The binder covered a surface of a thiol:disulfide interchange protein from Comamonadaceae made up of several loops and the helices beside them. Its first helix lay on a largely nonpolar patch, while its long loop ran past the target's CGHC motif.

Target sequence: MNLRRRLLLATCTWGATATMVHAQTRRDDVAGRFKKIEGFDFDKLPLQDAITLVHGNGKRRIAVFSDPRCGHCQRVDKDLKAIGNVTVHVFLYPVLGEESVAKVRNILCSARPAMNWEQWIEKGIDPGAPAGRCDASALQRNAALGKRYDVSGTPTLIFGDGTRVPGAIRAAWIEQLLDAADRPQPTS

Starting binder: NDKDYKYLIQYIFYEISKDKKYKYGDADGDGDGDDDDYYPFERPDLKELDENAEEYKRKAEEFLRRQQ

A model of the two together, with the target as the first chain:
Amino acid sequence: MNLRRRLLLATCTWGATATMVHAQTRRDDVAGRFKKIEGFDFDKLPLQDAITLVHGNGKRRIAVFSDPRCGHCQRVDKDLKAIGNVTVHVFLYPVLGEESVAKVRNILCSARPAMNWEQWIEKGIDPGAPAGRCDASALQRNAALGKRYDVSGTPTLIFGDGTRVPGAIRAAWIEQLLDAADRPQPTS
Amino acid sequence: NDKDYKYLIQYIFYEISKDKKYKYGDADGDGDGDDDDYYPFERPDLKELDENAEEYKRKAEEFLRRQQ
Repeated sequence: MNLRRRLLLATCTWGATATMVHAQTRRDDVAGRFKKIEGFDFDKLPLQDAITLVHGNGKRRIAVFSDPRCGHCQRVDKDLKAIGNVTVHVFLYPVLGEESVAKVRNILCSARPAMNWEQWIEKGIDPGAPAGRCDASALQRNAALGKRYDVSGTPTLIFGDGTRVPGAIRAAWIEQLLDAADRPQPTS
Repeated sequence: NDKDYKYLIQYIFYEISKDKKYKYGDADGDGDGDDDDYYPFERPDLKELDENAEEYKRKAEEFLRRQQ
């Protein structure tokens, strides 16, 4: 096939291809679009109150405030799984009404909260009412946590370096921010 | 915790959902092609929640008193 010849032609014509090449250089803007939380330390997050999902090698990290009925939250969950090599800490944040509150209580109080969160957010499978006693006090703590980080809606993404994204962004931007947050910080 | 805890949670998150501090408008980036770069918050139906707000508040305050 002639794929090699088409690539060579694109690199040889600088006049016309320069216009197309310049159109490809806007990818770096994502890092400047979103504020960082000052003094942020990801290791001080109350991760015991989150649902933790490990995709691939899990070495990159992100906190996500998420509502089970939020369509953009569903997209972010799907994208993070497809991106892979990320540990996702989901702080359930039922801001869309009574049905959202009921769903998150069912998930948090289930025998396997992480699996049931994934089954719900990906497939709409509700685990049903919990079989035993339900301690959903994490939700009250999640509300306080969200207030501290100015989380007024879902999804809200907080990356390892404190970059806070109020809303959903496309997968390519998520990965760029994951990589930017994973770079070594200056040692004090 | 008892099963009445749901009213506290409903009220707390109702109060959060009313905060309009971070609202992103309908700004389109380029508007053409694969322009799915940024989606604002999912917005709750505050009309339904407002109808029950005083009941949620009363039950939440009662629950908190029993917790102390």

All structures and binding outcomes here were computed by a structure prediction model, and none was measured experimentally. Each mutant was built on and compared with the best design so far, called the reference.

## R43F

R43F ranked about level with the start. Arginine at this loop position only grazed target L96, and phenylalanine just brushed L96 and S152, so the ring apparently found little to pack against.

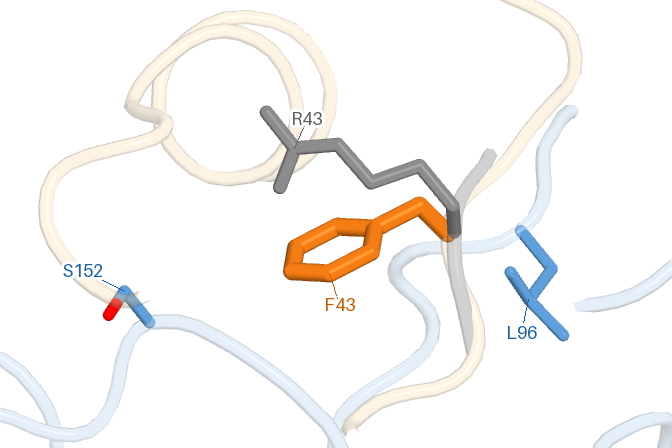
R43F near target L96 and S152, with the old side chain gray, the new one orange and target residues blue. Each close-up shows one of several predicted models, with close polar atoms joined by dashes; the description keeps to bonds found in a majority of the models.

## F13R/F41P

F13R/F41P left the prediction essentially unchanged. Binder F13 had nestled among target Y93, P94, V95, L139 and A143, whereas arginine only skimmed V95 to G97. Proline kept most of the contacts at loop position 41. The binder shifted, losing helix contacts with target L139 and Q140 but gaining hydrogen bonds to R75 and the G71 backbone, so gains may have offset losses.

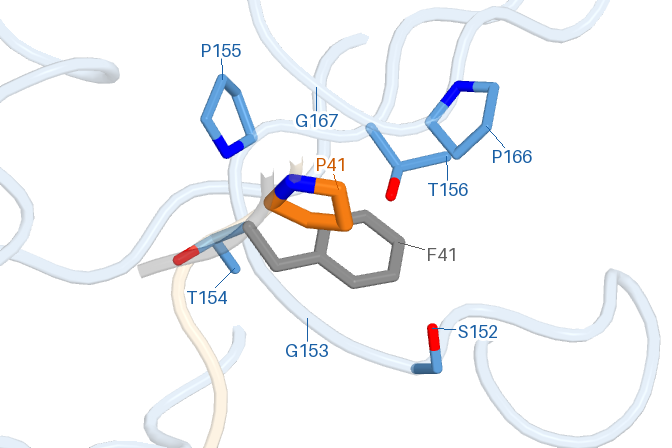
F41P beside target S152 to T156, P166 and G167.

## F13Q

F13Q came out behind in the prediction. The mutant could not be placed reliably, so its contacts are unknown, but a polar amide is probably a poor replacement for a ring on that nonpolar patch.

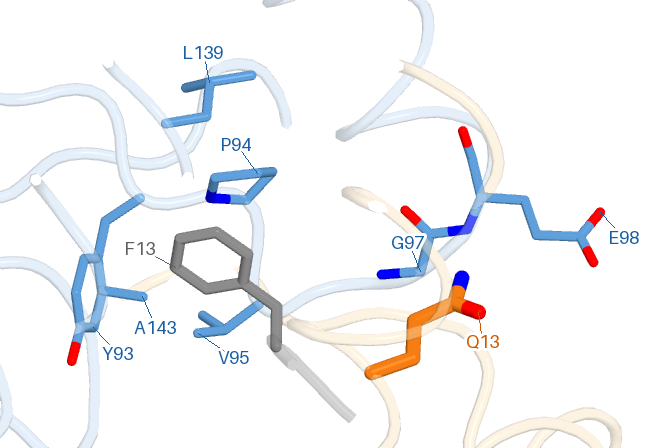
F13Q laid onto the reference pose, near target Y93, P94, V95 and L139.

## Y39F/F41P

With Y39F/F41P the modelled interface improved, and this became the reference. Binder F39 retained the packing on target H72 and A168 and the backbone hydrogen bond to A168, and also reached R75. P41 sat on target G153, P166 and G167, where its compact ring may suit the exposed backbone and stiffen the binder's loop. Neither substitution can take the credit alone.

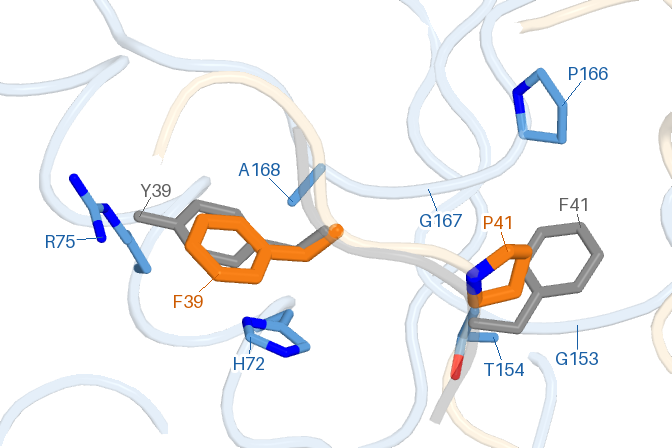
Y39F/F41P against target H72, R75, G153 and P166 to A168.

## I12P/E42M

I12P/E42M was predicted to destabilize the complex severely, and no trustworthy pose emerged. Binder I12 had touched target Q140, while E42 had lain against target C70 and H72 and hydrogen-bonded to the G71 and T154 backbones. Proline could disrupt the helix, and methionine lacks glutamate's carboxylate, so either might be responsible.

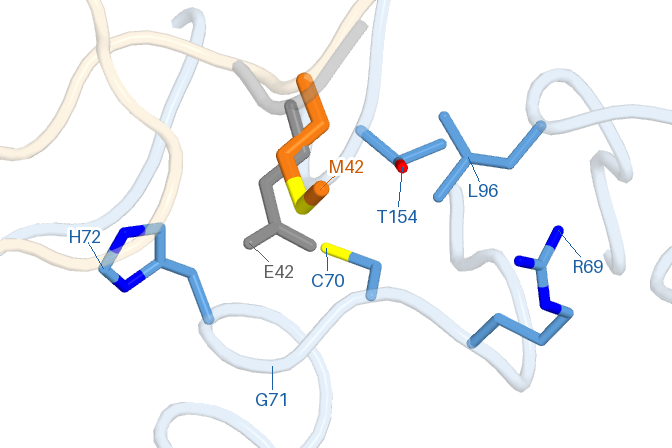
E42M beside target C70, G71, H72 and T154.

## I9Y

I9Y ranked far higher and was carried forward. Isoleucine, in the first helix, had touched target V101, L139 and Q140. Tyrosine reached Y93, P94, L139 and A143 and hydrogen-bonded to the backbones of the last two. The pose shifted, with binder F13 giving up target Y93 and binder D2 settling against target E98, V101 and A102. The larger ring seems to fill this patch better.

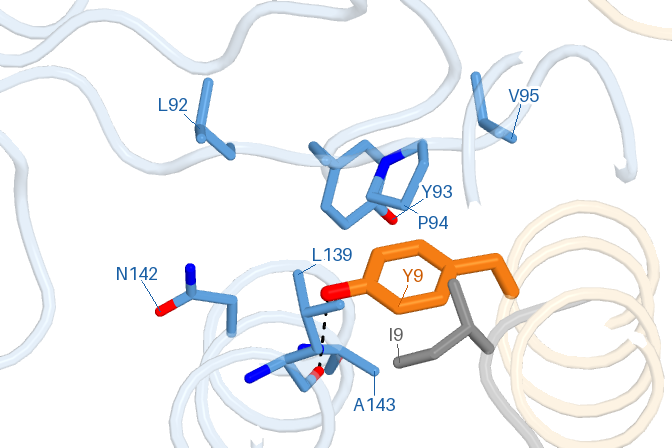
I9Y among target Y93, P94, L139 and A143, with the old binder laid onto the new pose.

## K3E/Y9V

The modelled interaction became much weaker with K3E/Y9V. Valine reached only target V101 and L139, without tyrosine's hydrogen bonds, and the binder moved again. Binder K3 had rested on target E98, but glutamate, possibly repelled, made no lasting contact. Losing the ring is a likely cause, though the charge reversal may have contributed.

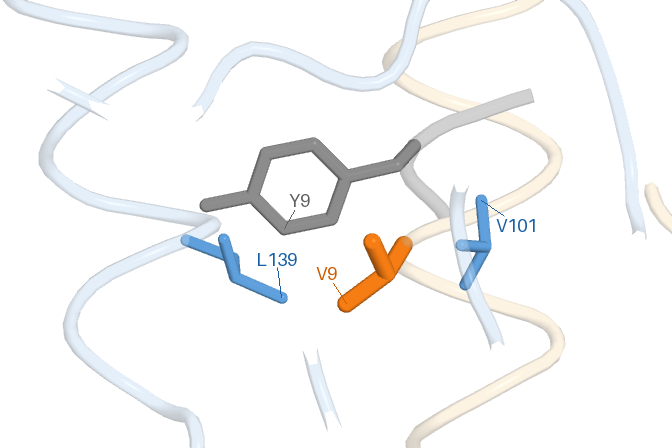
Y9V near target V101 and L139, with the old binder laid onto the new pose.

## Y9Q/D34S

Y9Q/D34S fell far behind in the prediction. Glutamine touched target Y93 to V95 but lost the packing and hydrogen bonds at L139 and A143. Binder position 34 had no stable target contact before or after, so suspicion falls mainly on position 9.

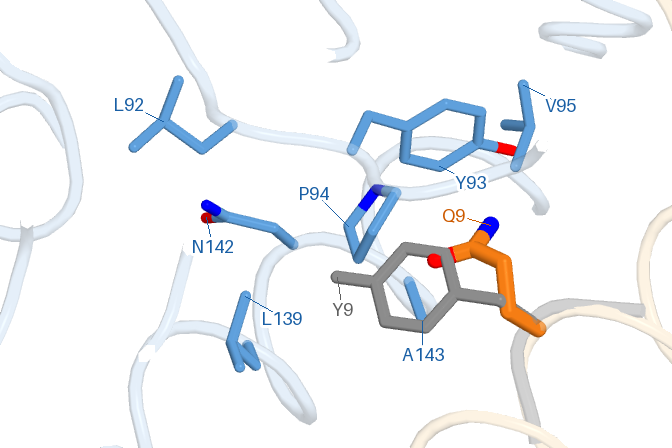
Y9Q among target Y93 to V95, L139 and A143.

## Y9F

Y9F ranked alongside the reference, which kept its tyrosine. Phenylalanine packed against the same target residues plus N142, without the hydrogen bonds. This suggests that the aromatic ring mattered more than the hydroxyl.

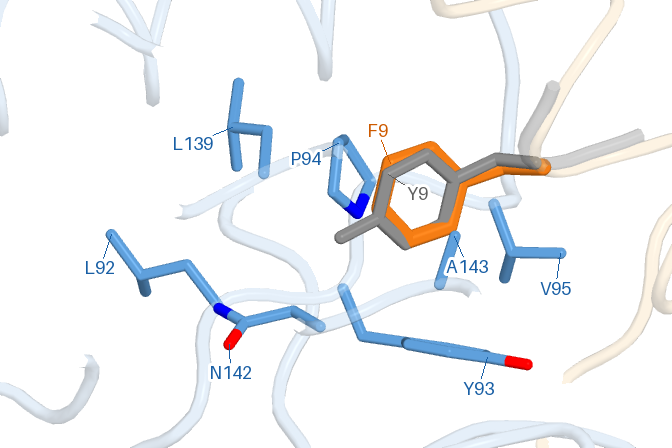
Y9F among target Y93, P94, L139, N142 and A143.

## K6I/F39S

The modelled interface deteriorated with K6I/F39S. Serine kept the backbone hydrogen bond to target A168 and formed one to R75, but no longer packed against A168. Isoleucine traded target G97 for V101 and removed a positive charge beside E98. Either the lost ring or the lost charge could explain the result.

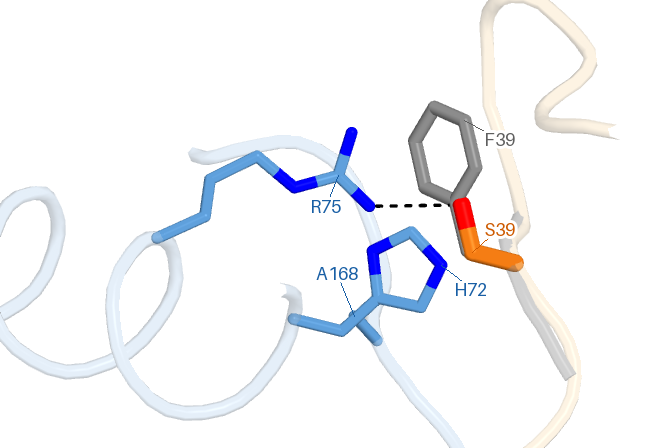
F39S beside target H72, R75 and A168.

## D2A/K6Y

D2A/K6Y came out ahead in the prediction and became the reference. Alanine gave up aspartate's packing and its salt bridge to target R105, while tyrosine lay on target G97 and E98 as lysine had. Binder K3 gained a salt bridge to E98, and binder Y5 and L8 picked up target A136 and Q140, respectively. Removing an acid near E98 may have helped, as may the broader ring, but the two were not separated.

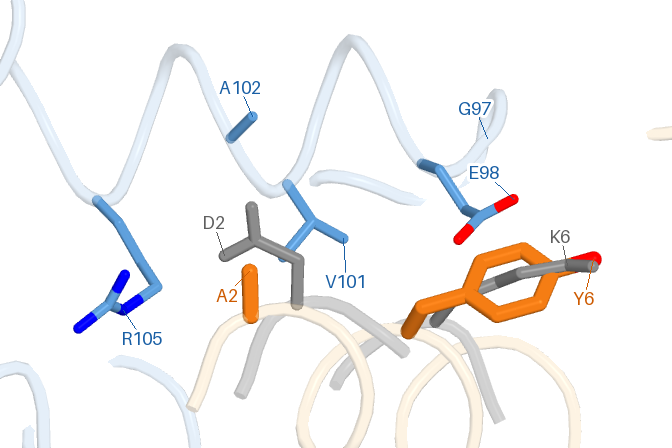
D2A/K6Y near target G97, E98, V101, A102 and R105.

## K3Y/Y9F

K3Y/Y9F made no appreciable difference to the ranking. Binder Y3 still leaned on target E98, without the salt bridge, and F9 again exchanged hydrogen bonds for contact with target N142. Those polar interactions appear to have been replaceable.

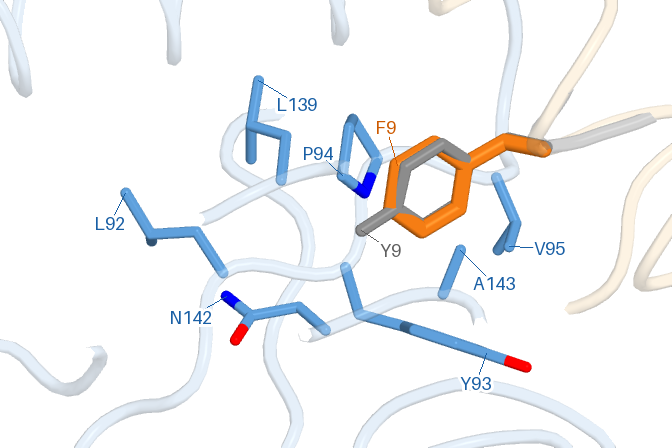
Y9F from the double mutant, near target Y93, L139, N142 and A143.

## Y9F on the D2A/K6Y background

Y9F alone again ranked level and was not retained. The ring held its place against target Y93, P94, L139 and A143, further evidence that packing carried this position.

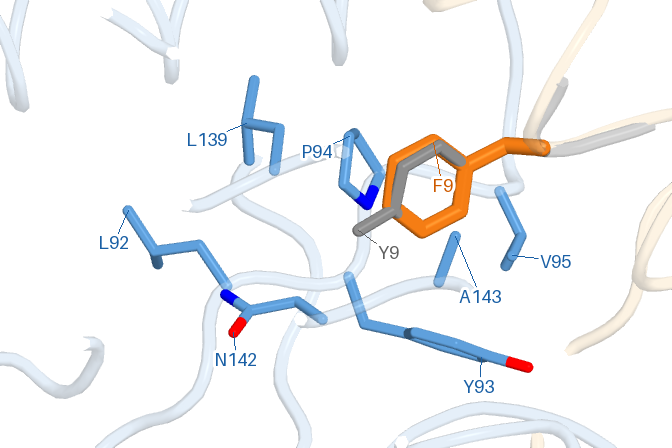
Y9F beside target Y93, P94, L139 and A143.

## D36E

The modelled interaction held steady with D36E. Aspartate in the binder's loop had only brushed target R75 and R170, and the longer glutamate, with the same charge, merely grazed R170.

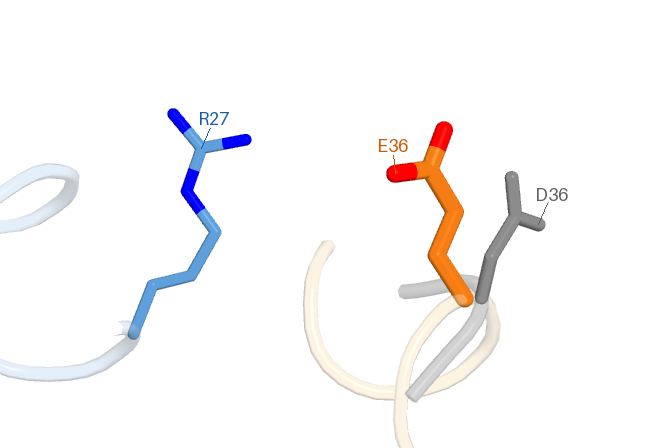
D36E shown with target R27.

## P41I

P41I ranked lower. Isoleucine kept target G153, T154 and P166 and swapped G167 for S152, while binder R43 lost its hydrogen bond to the S152 backbone. Proline may hold the loop in a favorable shape, which would also fit its presence in the earlier Y39F/F41P gain.

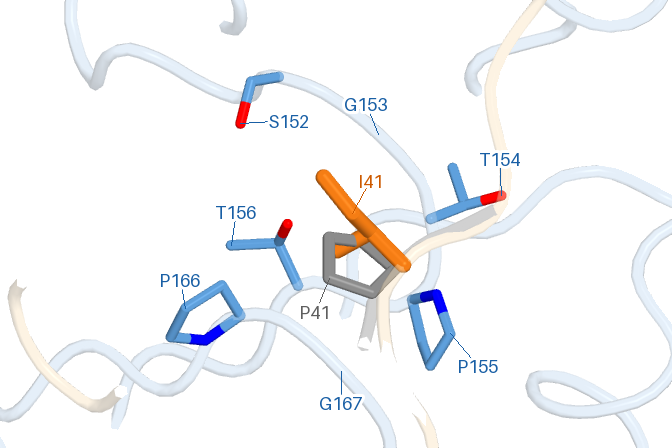
P41I against target S152 to T156, P166 and G167.

## A2W/Y38W

A2W/Y38W was predicted neither to stabilize nor to destabilize the complex. Where alanine had hardly made contact, binder W2 spread over target R105, C109, A136 and L139. Binder W38 kept target F34 and the hydrogen bond to the P166 backbone, but packed against I169 in place of P166. Binder Y5 lost target R105. The contacts do not clearly explain why the added packing brought no gain.

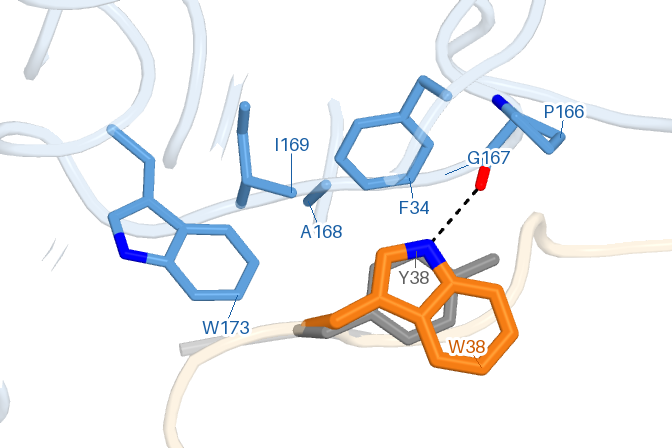
Y38W near target F34, P166, I169 and W173.

## Q67L

Q67L left the ranking much as it was. Both side chains reached target Q140 from the end of the binder's second helix, so this contact seems not to need the amide. Binder F39 lost touch with target R75 at no evident cost.

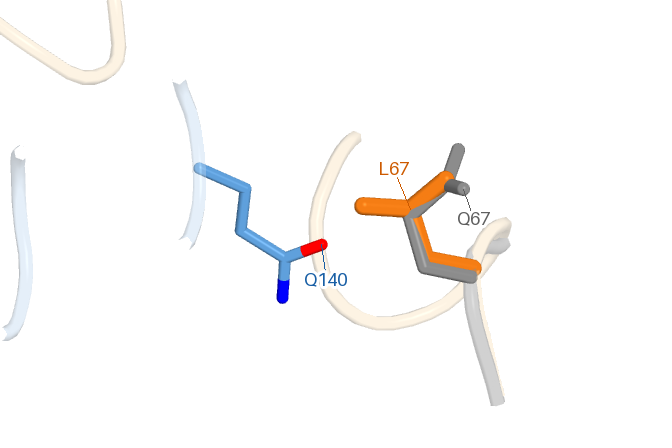
Q67L beside target Q140.

## What the predictions favor

The best design was the D2A/K6Y mutant, which carried D2A/K6Y/I9Y/Y39F/F41P in all. It ranked far higher than the start and had a confidently predicted interface.

Final binder: NAKDYYYLYQYIFYEISKDKKYKYGDADGDGDGDDDDYFPPERPDLKELDENAEEYKRKAEEFLRRQQ

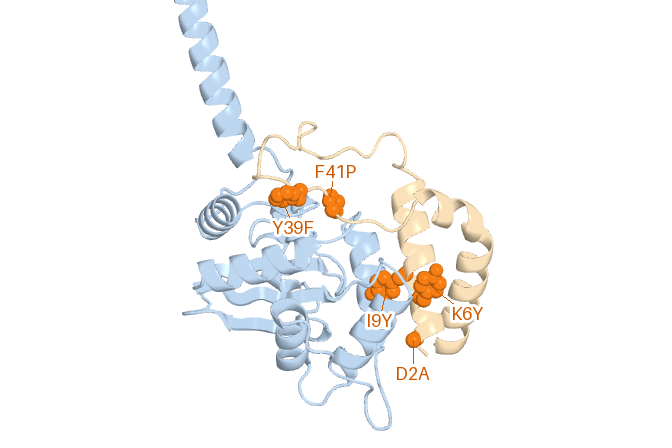
The final complex, with the target pale blue, the binder pale orange and side chains that differ from the start as orange spheres.

Above all, the predictions favor an aromatic ring at binder position 9, against target Y93, P94, L139 and A143. Tyrosine and phenylalanine served about equally, while mutants carrying valine or glutamine fell far behind. Nearby, phenylalanine was preferred to glutamine at position 13, and the binder's A2 and Y6 were favored as a pair near target E98.

In the binder's loop, they favor proline at 41 over target G153, P166 and G167, together with phenylalanine at 39 beside target H72. Binder D37, F39 and E42 anchored this loop through backbone hydrogen bonds to target R170, A168 and T154, respectively.

The predictions argue against isoleucine at 41 and, with the caveat that they were seen only as pairs, against I12P/E42M and K6I/F39S. Substitutions tried at the fringe of the interface, at binder positions 36, 43 and 67, offered no predicted gain.